Antibody Fv variants against a CPXCG motif-containing cysteine-rich protein

The target is a CPXCG motif-containing cysteine-rich protein: MSEPERFVDIACPYCGEWITLALDLTGGDQHYIEDCQVCCKPISVGVQWDEQGEAQVRARGQNDA

The starting Fv, with its heavy (HC) and light (LC) chains each numbered sequentially: VH: QVELVQSGAEVKKPGESLKISCKGSGYTFTEYIIGWVRQAPGKGLEWMGEIDVEDSKTEYSPSFQGQVTISADKSISTAYLQWSSLKASDTAMYYCARLGLSGGSGSYWGQGTLVTVSS VL: DIALTQPASVSGSPGQSITISCTGTSSDVGMYVYVSWYQQHPGKAPKLMIYENSRRKTGVSNRFSGSKSGNTASLTISGLQAEDEADYYCSSRVRNRNYIVFGGGTKLTVL

The predicted pose of the binder on its target:
């Protein structure tokens, strides 16, 4: 029983369209850039795994540095 | 460990204002969502709304939009649910819960705050 | 209105298995929507049992299992025990919206 990916819906911080992210179950906590499937702008994605193994996903625009 | 501790029971009259609280501890408060759930006596659970504590962004159930205000003060790890003018129909148990960002699973719940509104 | 449909009550005898259904639309239960299940004993806060359709919260007995097929999620309790008598709620975050819905709740009676 292998589940290397999980999926989550987020609202794009730029265009507001809902997009589906595939999460990498093997990588632990992550931070990466993914382009919005609709507007193509780079989304900063943060993934944290809590004590129960549930992914906590945040999506932000690139303008906060 | 992770705890959500709510303010004590309230007995109010119609028309009065009220703000109840939910204090989180044992985790990084700004990394999760706090949701509020109502349970009228003998009834089921109703999601009222939530706040992303990091940026104070709120979402409300359509049934509760404009009825209550959800807020948070991250400096003291506390979320709030407030009414400007209570109605008798607001009599219920109110729970806060720590919600997952993606699936909205409520992994930890406060003990509940009973609000009774009667003349 | 957006609601998840559960039977109002189910019952079983000690040692039996029972299943509680939770039916919605594709936006409430369908593909890519994660369903959670809560147990609530009288006078107590709800307790998370199952999240992400089928994953047990740490400390929950393996007698509890969750599954989903089409637009119906199911909670199965095997080896039924007296302490399983409680109200059970399904819940999900509605796809492409930011709000959560609960089912109406199912009262489980152990006879």
């Amino acid at each position: 029983m292998s589940e290397p990916e999980r999926f989550v819906d987020i609202a794009c911080p730029y265009c507001g369209e809902w997009i589906t992210l595939a999460l990498d179950l093997t990588g632990g906590d992550q931070h990466y850039i993914e382009d919005c499937q609709v507007c193509c702008k780079p989304i900063s994605v943060g993934v944290q795994w809590d004590e129960q193994g549930e992914a906590q996903v945040r999506a932000r625009g690139q303008n906060d540095a | 460990q992770v705890e959500l501790v709510q303010s004590g029971a309230e007995v109010k009259k119609p028309g009065e204002s009220l703000k109840i609280s939910c204090k989180g501890s044992g985790y990084t408060f700004t990394e999760y969502i706090i949701g509020w759930v109502r349970q009228a006596p003998g009834k089921g659970l109703e999601w009222m709304g939530e706040i992303d504590v990091e940026d104070s962004k709120t979402e409300y159930s359509p049934s509760f939009q404009g009825q209550v205000t959800i807020s948070a003060d991250k400096s003291i790890s506390t979320a709030y649910l407030q009414w400007s003018s209570l109605k008798a129909s607001d009599t219920a148990m109110y729970y806060c819960a720590r919600l997952g960002l993606s699936g909205g699973s409520g992994s930890y719940w406060g003990q509940g705050t009973l609000v009774t509104v009667s003349s | 209105d957006i609601a998840l449909t559960q039977p109002a009550s189910v019952s079983g005898s000690p040692g039996q298995s029972i299943t509680i259904s939770c039916t919605g639309t594709s936006s409430d239960v369908g593909m890519y929507v994660y369903v959670s299940w809560y147990q609530q004993h009288p006078g107590k806060a709800p307790k998370l049992m199952i999240y992400e359709n089928s994953r047990r919260k740490t400390g929950v007995s393996n007698r509890f299992s969750g599954s989903k097929s089409g637009n119906t999620a199911s909670l199965t309790i095997s080896g039924l025990q007296a302490e399983d008598e409680a109200d059970y709620y399904c819940s999900s975050r509605v796809r492409n919206r930011n709000y959560i819905v609960f089912g109406g709740g199912t009262k489980l009676t152990v006879l």

All structures and binding effects described here are predicted by computation, and none has been measured.

Q: What happens when the starting design takes HC Y32→R/LC Y34→W, replacing a tyrosine in each chain's first CDR?

A: Predicted binding is reduced. Beforehand, HC Y32 rests against target D50 and Q56, and LC Y34 hydrogen-bonds to the backbone of target F7. The variant cannot be placed reliably, so what the new side chains do is unknown. The start remains the parent sequence.

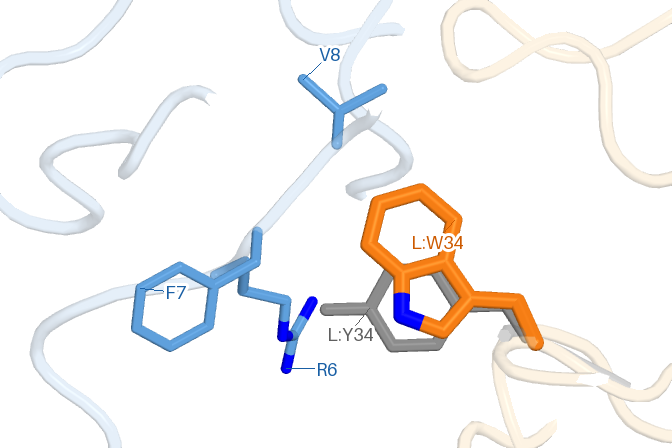
LC Y34→W laid onto the parent's pose near target R6, F7 and V8, with the old side chain gray, the new one orange and target residues blue. Here and below, any dashes link polar atoms that lie close in one sampled model; some don't hold up in repeat predictions, and the text doesn't count them.

Q: How does HC D52→Q/HC Y108→S fare?

A: It scores below the parent sequence. D52 in CDR-H2 forms a salt bridge with target R58, while Y108 in CDR-H3 touches and hydrogen-bonds to target E51. Removing the charge and the ring could weaken both sites, though no dependable pose emerges to confirm this.

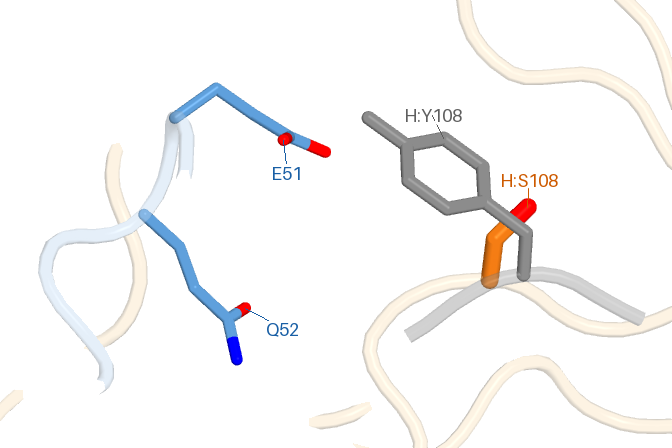
HC Y108→S beside target E51 and Q52.

Q: What if CDR-H3 gains a tyrosine and the LC framework gives one up, in HC S102→Y/LC Y51→T?

A: Predicted binding is essentially unchanged, and the parent sequence stays. HC S102 touches only target V8, whereas tyrosine also reaches A55 and V57 and hydrogen-bonds to R6. LC T51, however, loses the tyrosine's contacts with target Q52 and only grazes E54. A gain and a loss may be cancelling.

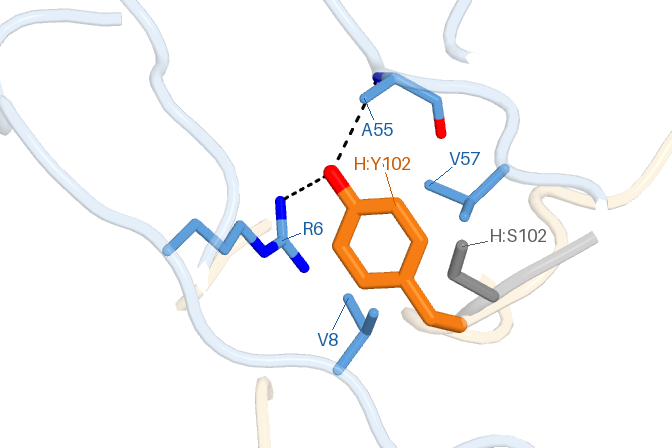
HC S102→Y among target R6, V8, A55 and V57.

Q: What is the effect of HC E54→F/LC N96→R, in CDR-H2 and CDR-L3?

A: Predicted binding is improved, and both mutations enter the parent sequence. HC F54 gives up salt bridges to target R58 and R60 but lies against both, as aromatic rings often do with arginine. LC R96 keeps the contacts with target W18, adding a salt bridge to D9 and a hydrogen bond to T20. Either mutation could account for the gain.

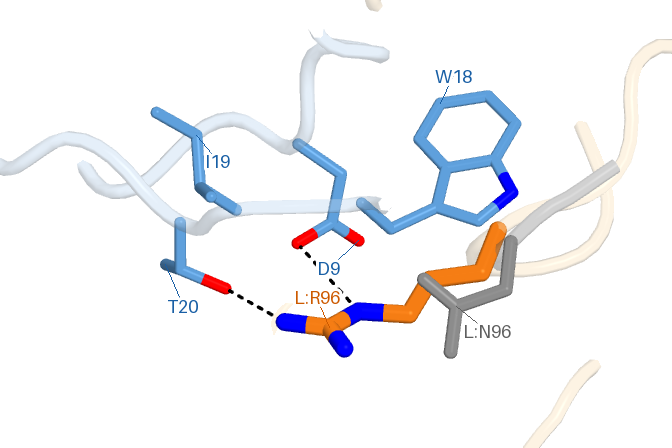
LC N96→R with target D9, W18, I19 and T20.

Q: Where does HC L101→I/LC Y34→D rank?

A: Far below the parent sequence. L101 in CDR-H3 lies against target Q56 and R58, with a backbone hydrogen bond to Q56, and LC Y34 contacts target R6 and F7. The variant has no trustworthy pose. Branching near the backbone and the loss of a ring are both possible causes.

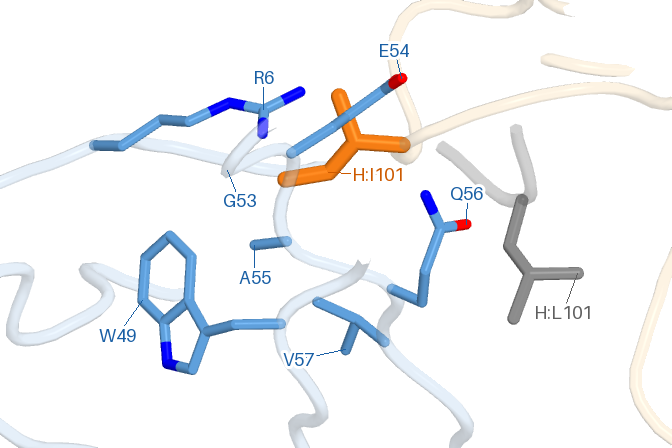
HC L101→I laid onto the parent's pose, with target residues including A55, Q56 and V57.

Q: Suppose two tyrosines become smaller and nonpolar, through HC Y108→P/LC Y34→V?

A: The predicted effect is negative. The hydrogen bonds from HC Y108 to target E51 and from LC Y34 to the target F7 backbone disappear. Neither replacement has a hydroxyl to offer, and neither stays in contact with the target.

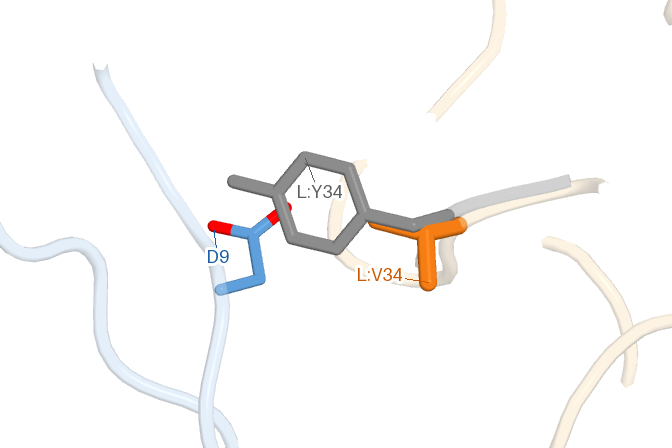
LC Y34→V near target D9, with the parent binder laid onto the new pose.

Q: What follows from HC L101→G/LC E52→P?

A: Predicted binding is greatly reduced. Glycine removes the side chain that meets target Q56 and R58, and proline removes the CDR-L2 acid that pairs with target R6. Both might also reshape their loops, but the modelled complex is too uncertain to tell.

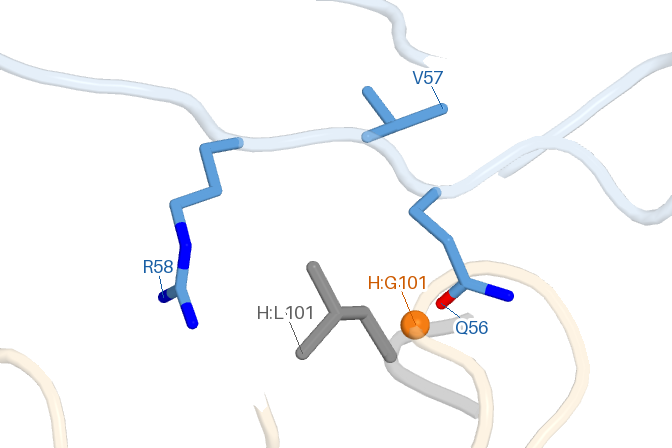
HC L101→G laid onto the parent's pose beside target Q56, V57 and R58.

Q: How does the design respond to LC R96→A/LC R97→Q, which removes two charges from CDR-L3?

A: The pair is predicted to be harmful. LC R96 loses its hold on target D9, W18 and T20, the pose shifts, and contacts with target F7, V8 and E54 are lost elsewhere. Since LC R97 only brushes W18 in the parent sequence, R96 is the likelier cause.

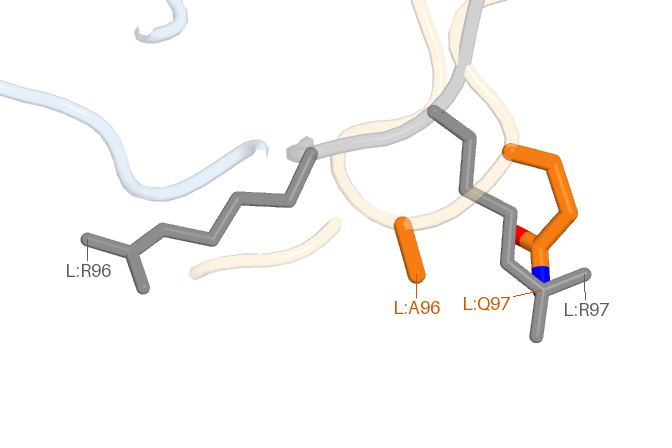
LC R96→A/LC R97→Q, with the parent binder laid onto the new pose and no target residue close enough to draw.

Q: What about HC S102→I/LC T58→N, in CDR-H3 and CDR-L2?

A: The predicted effect is positive, and both are carried forward. HC I102 reaches beyond target V8 to A55 and V57, a nonpolar patch that plausibly suits isoleucine better than serine. LC N58 rests against target Q52, where threonine made hydrogen bonds. The trial does not separate their contributions.

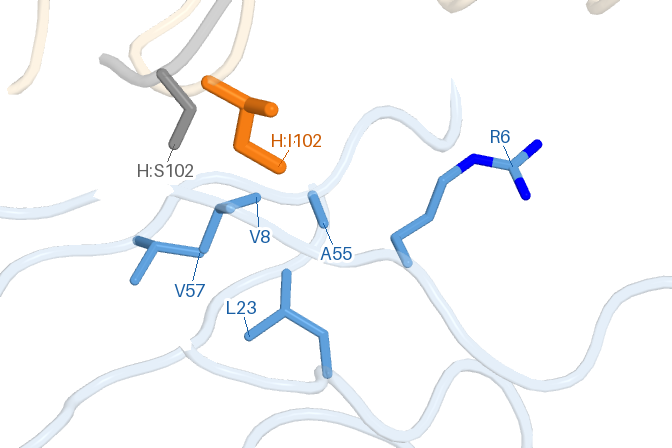
HC S102→I among target R6, V8, L23, A55 and V57.

Q: HC I102→F/LC R95→K keeps one side chain nonpolar and the other positive. What is the result?

A: It scores far below the parent sequence. HC F102 leaves target V8 and V57 for R6 and L23, and neighbouring HC L101 loses its backbone hydrogen bond to target Q56. In CDR-L3, K95 fails to keep arginine's salt bridge with target D9. Shape and reach appear to matter beyond chemical class.

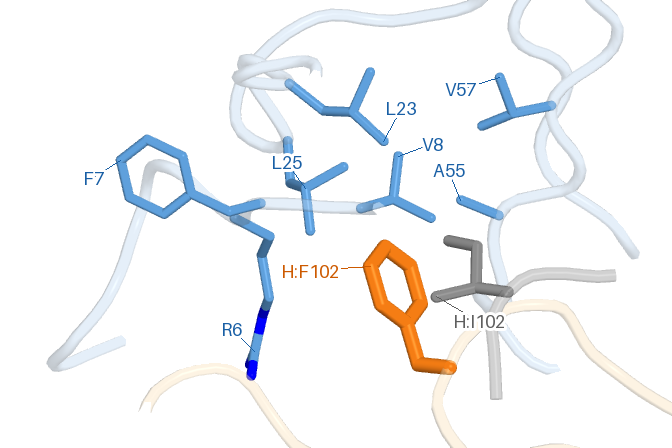
HC I102→F with target residues including R6, V8, L23, A55 and V57.

Q: What does introducing two charges, HC F54→E/HC L101→K, do?

A: Predicted binding is reduced. HC E54 regains its salt bridges with target R58 and R60. HC K101 keeps the backbone bond to target Q56, but loses leucine's packing and brings a positive charge near R58. Repulsion there may contribute, as may losing the ring at HC 54.

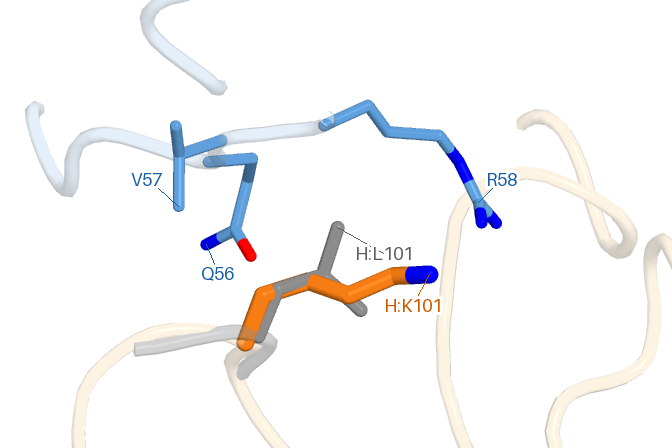
HC L101→K beside target Q56, V57 and R58.

Q: How does HC Y32→T/LC N98→K compare?

A: It scores below the parent sequence. HC T32 loses the tyrosine's contact with target Q56 and scarcely reaches R58. In CDR-L3, K98 meets target W18 more fully than asparagine does, which apparently does not compensate.

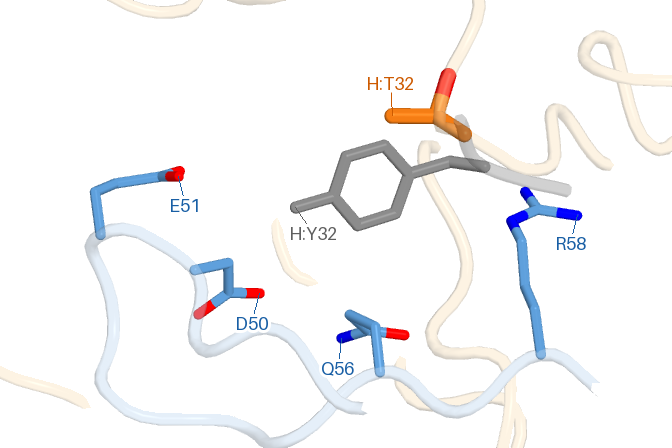
HC Y32→T near target D50, E51, Q56 and R58.

Q: And two mutations within CDR-L1, LC Y32→V/LC Y34→W?

A: Together they are predicted to be harmful. LC V32 no longer reaches target F7. LC W34 lies against target R6 and V8, but lacks tyrosine's packing with F7 and the hydrogen bond to its backbone. Both mutations let go of F7, a likely reason for the decline.

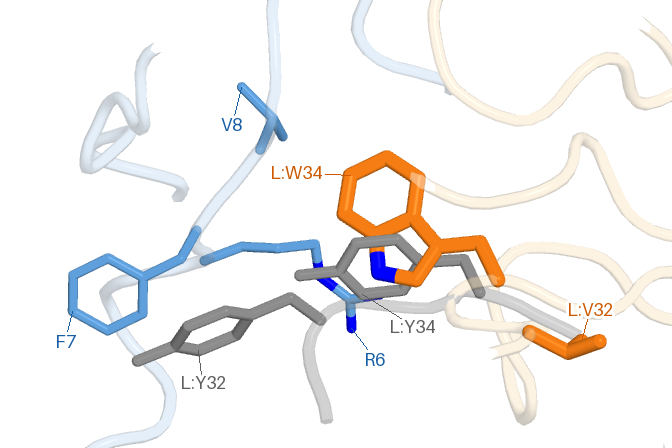
LC Y32→V/LC Y34→W with target R6, F7 and V8.

Q: What comes of making the binder more positive with HC S105→R/LC E52→S?

A: The predicted effect is strongly negative. R105 in CDR-H3 forms salt bridges with target D50 and E54, and LC S52 replaces a like-charge approach to E54 with a hydrogen bond. Yet the bridges from LC E52 to target R6 and from HC R98 to target D50 vanish, along with some packing at Q56 and F7. The new pairings may cost more than they supply.

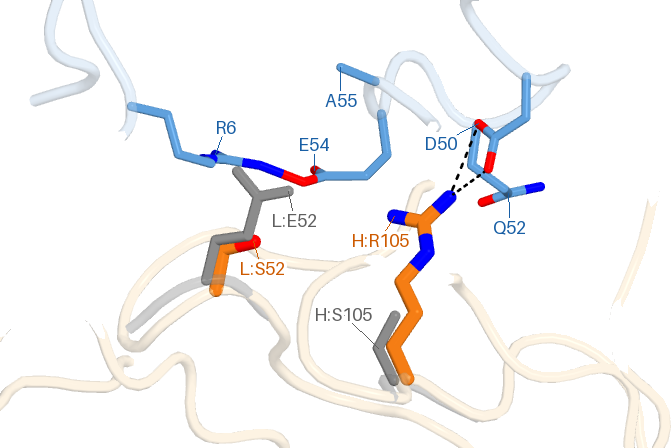
HC S105→R/LC E52→S among target R6, D50, Q52, E54 and A55.

Q: Which way does HC Y108→L/LC K57→Y move the design?

A: Predicted binding is reduced. Leucine cannot make HC Y108's hydrogen bonds to target E51 and Q52, and the bridge from HC R98 to target D50 also goes. Y57 in CDR-L2 touches target Q52 just as lysine does, so suspicion falls mainly on the HC mutation.

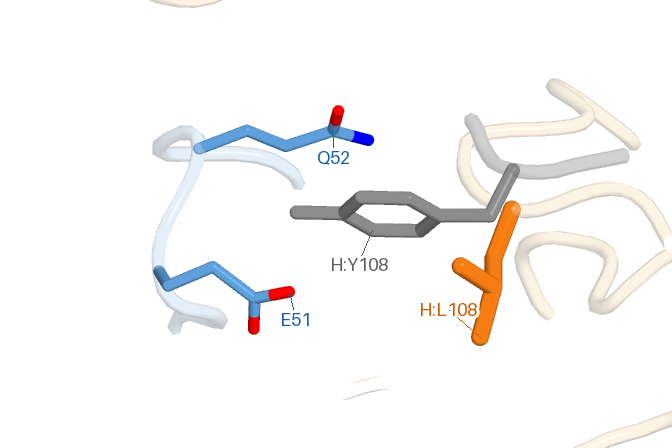
HC Y108→L beside target E51 and Q52.

Q: What if one arginine is added and another removed, in HC S105→R/LC R96→G?

A: The variant scores below the parent sequence. HC R105 pairs with target E54, but LC G96 offers only a backbone hydrogen bond to target D9 in place of arginine's contacts with D9, W18 and T20. The pose shifts, parting HC L101 from target Q56 and breaking HC R98's bridge to E51. These losses probably outweigh the new contacts.

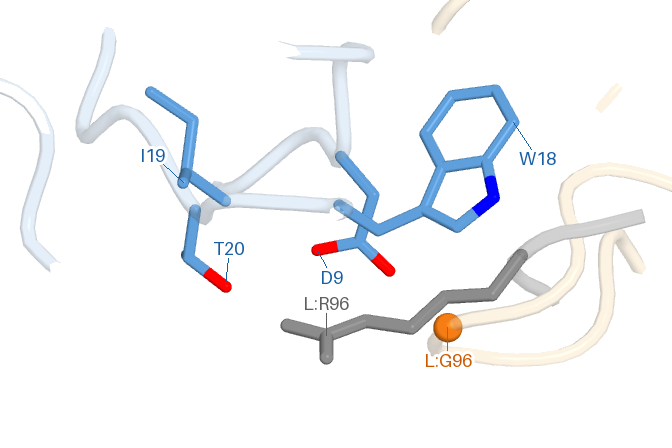
LC R96→G with target D9, W18, I19 and T20.

Q: How does CDR-H3 take the adjacent mutations HC G100→D/HC L101→P?

A: Predicted binding is sharply reduced, and no reliable pose is found. HC G100 sits at the edge of target E54 and Q56, so aspartate might meet crowding or repulsion. Proline lacks an amide hydrogen and could disturb HC 101's backbone bond to Q56.

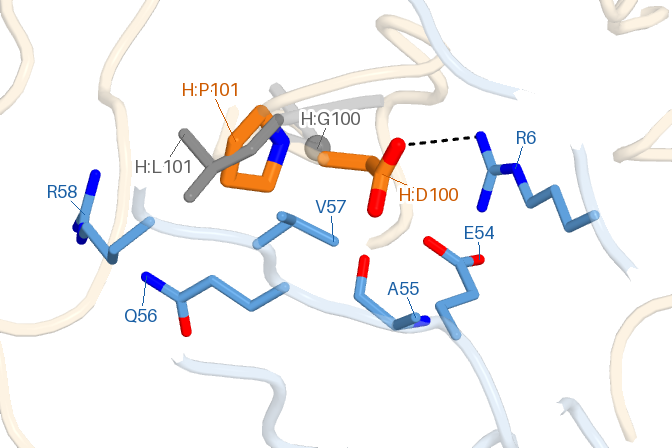
HC G100→D/HC L101→P laid onto the parent's pose, with target residues including E54, Q56 and R58.

Q: What happens with HC G103→Y/LC Y51→H, in CDR-H3 and the LC framework?

A: The pair is predicted to be helpful and is kept. Where glycine has no lasting contact, HC Y103 lies against target R6, V8 and E54 and hydrogen-bonds to R6. LC H51 exchanges a hydrogen bond to the target Q52 backbone for one to E54. Some contacts with target F7, A55 and R58 lapse elsewhere. The added surface may explain the gain, though neither mutation is tested alone.

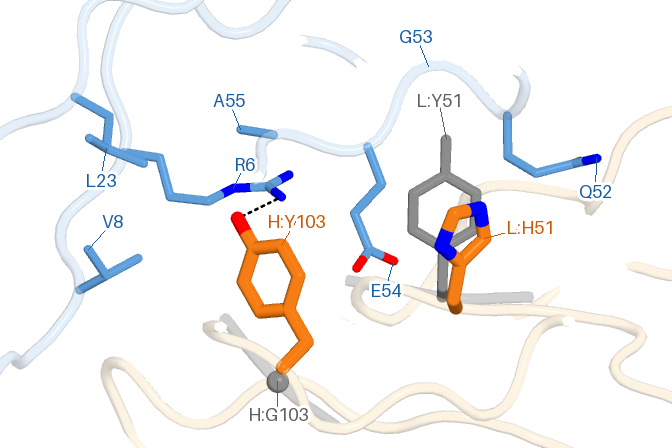
HC G103→Y/LC Y51→H with target residues including R6, V8, Q52 and E54.

The best design overall carries HC E54→F/HC S102→I/HC G103→Y/LC Y51→H/LC T58→N/LC N96→R. It scores far above the start, and its interface is predicted with confidence.

Its sequence: VH: QVELVQSGAEVKKPGESLKISCKGSGYTFTEYIIGWVRQAPGKGLEWMGEIDVFDSKTEYSPSFQGQVTISADKSISTAYLQWSSLKASDTAMYYCARLGLIYGSGSYWGQGTLVTVSS VL: DIALTQPASVSGSPGQSITISCTGTSSDVGMYVYVSWYQQHPGKAPKLMIHENSRRKNGVSNRFSGSKSGNTASLTISGLQAEDEADYYCSSRVRRRNYIVFGGGTKLTVL

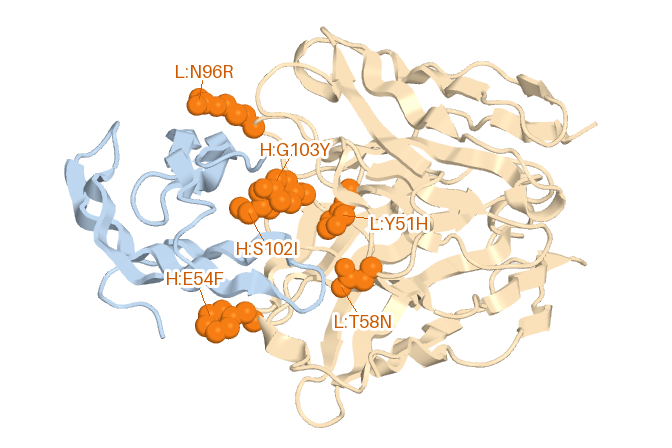
The whole final complex, with the target pale blue, the binder pale orange and side chains that differ from the start as orange spheres.

What, then, does this target want from a binder? Since every trial pairs two mutations, preferences at single positions are inferences. In CDR-H3, the predictions favor leucine at HC 101 against target Q56 and R58, with its backbone hydrogen bond intact, isoleucine at HC 102 against V8 and V57, and tyrosine at HC 103 against R6, V8 and E54.

Around that core they favor rings: HC Y32 at target Q56, HC F54 at R58 and R60, LC Y32 at F7 and LC H51 at E54. Tyrosine suits LC 34, which hydrogen-bonds to the target F7 backbone, and HC 108, which hydrogen-bonds to E51 and Q52. The favored design also matches charges, with LC R95 and R96 at target D9, LC E52 at R6, HC D52 at R58, and HC R98 at D50 and E51. LC R96 additionally engages target W18 and T20.

The predictions disfavor variants that replace HC L101 or LC Y34, shrink HC Y32, HC Y108 or LC Y32, or give up LC E52, R95 or R96. They also give no support to phenylalanine at HC 102 or arginine at HC 105. A new salt bridge or a conservative-looking mutation has to be weighed against the contacts it displaces.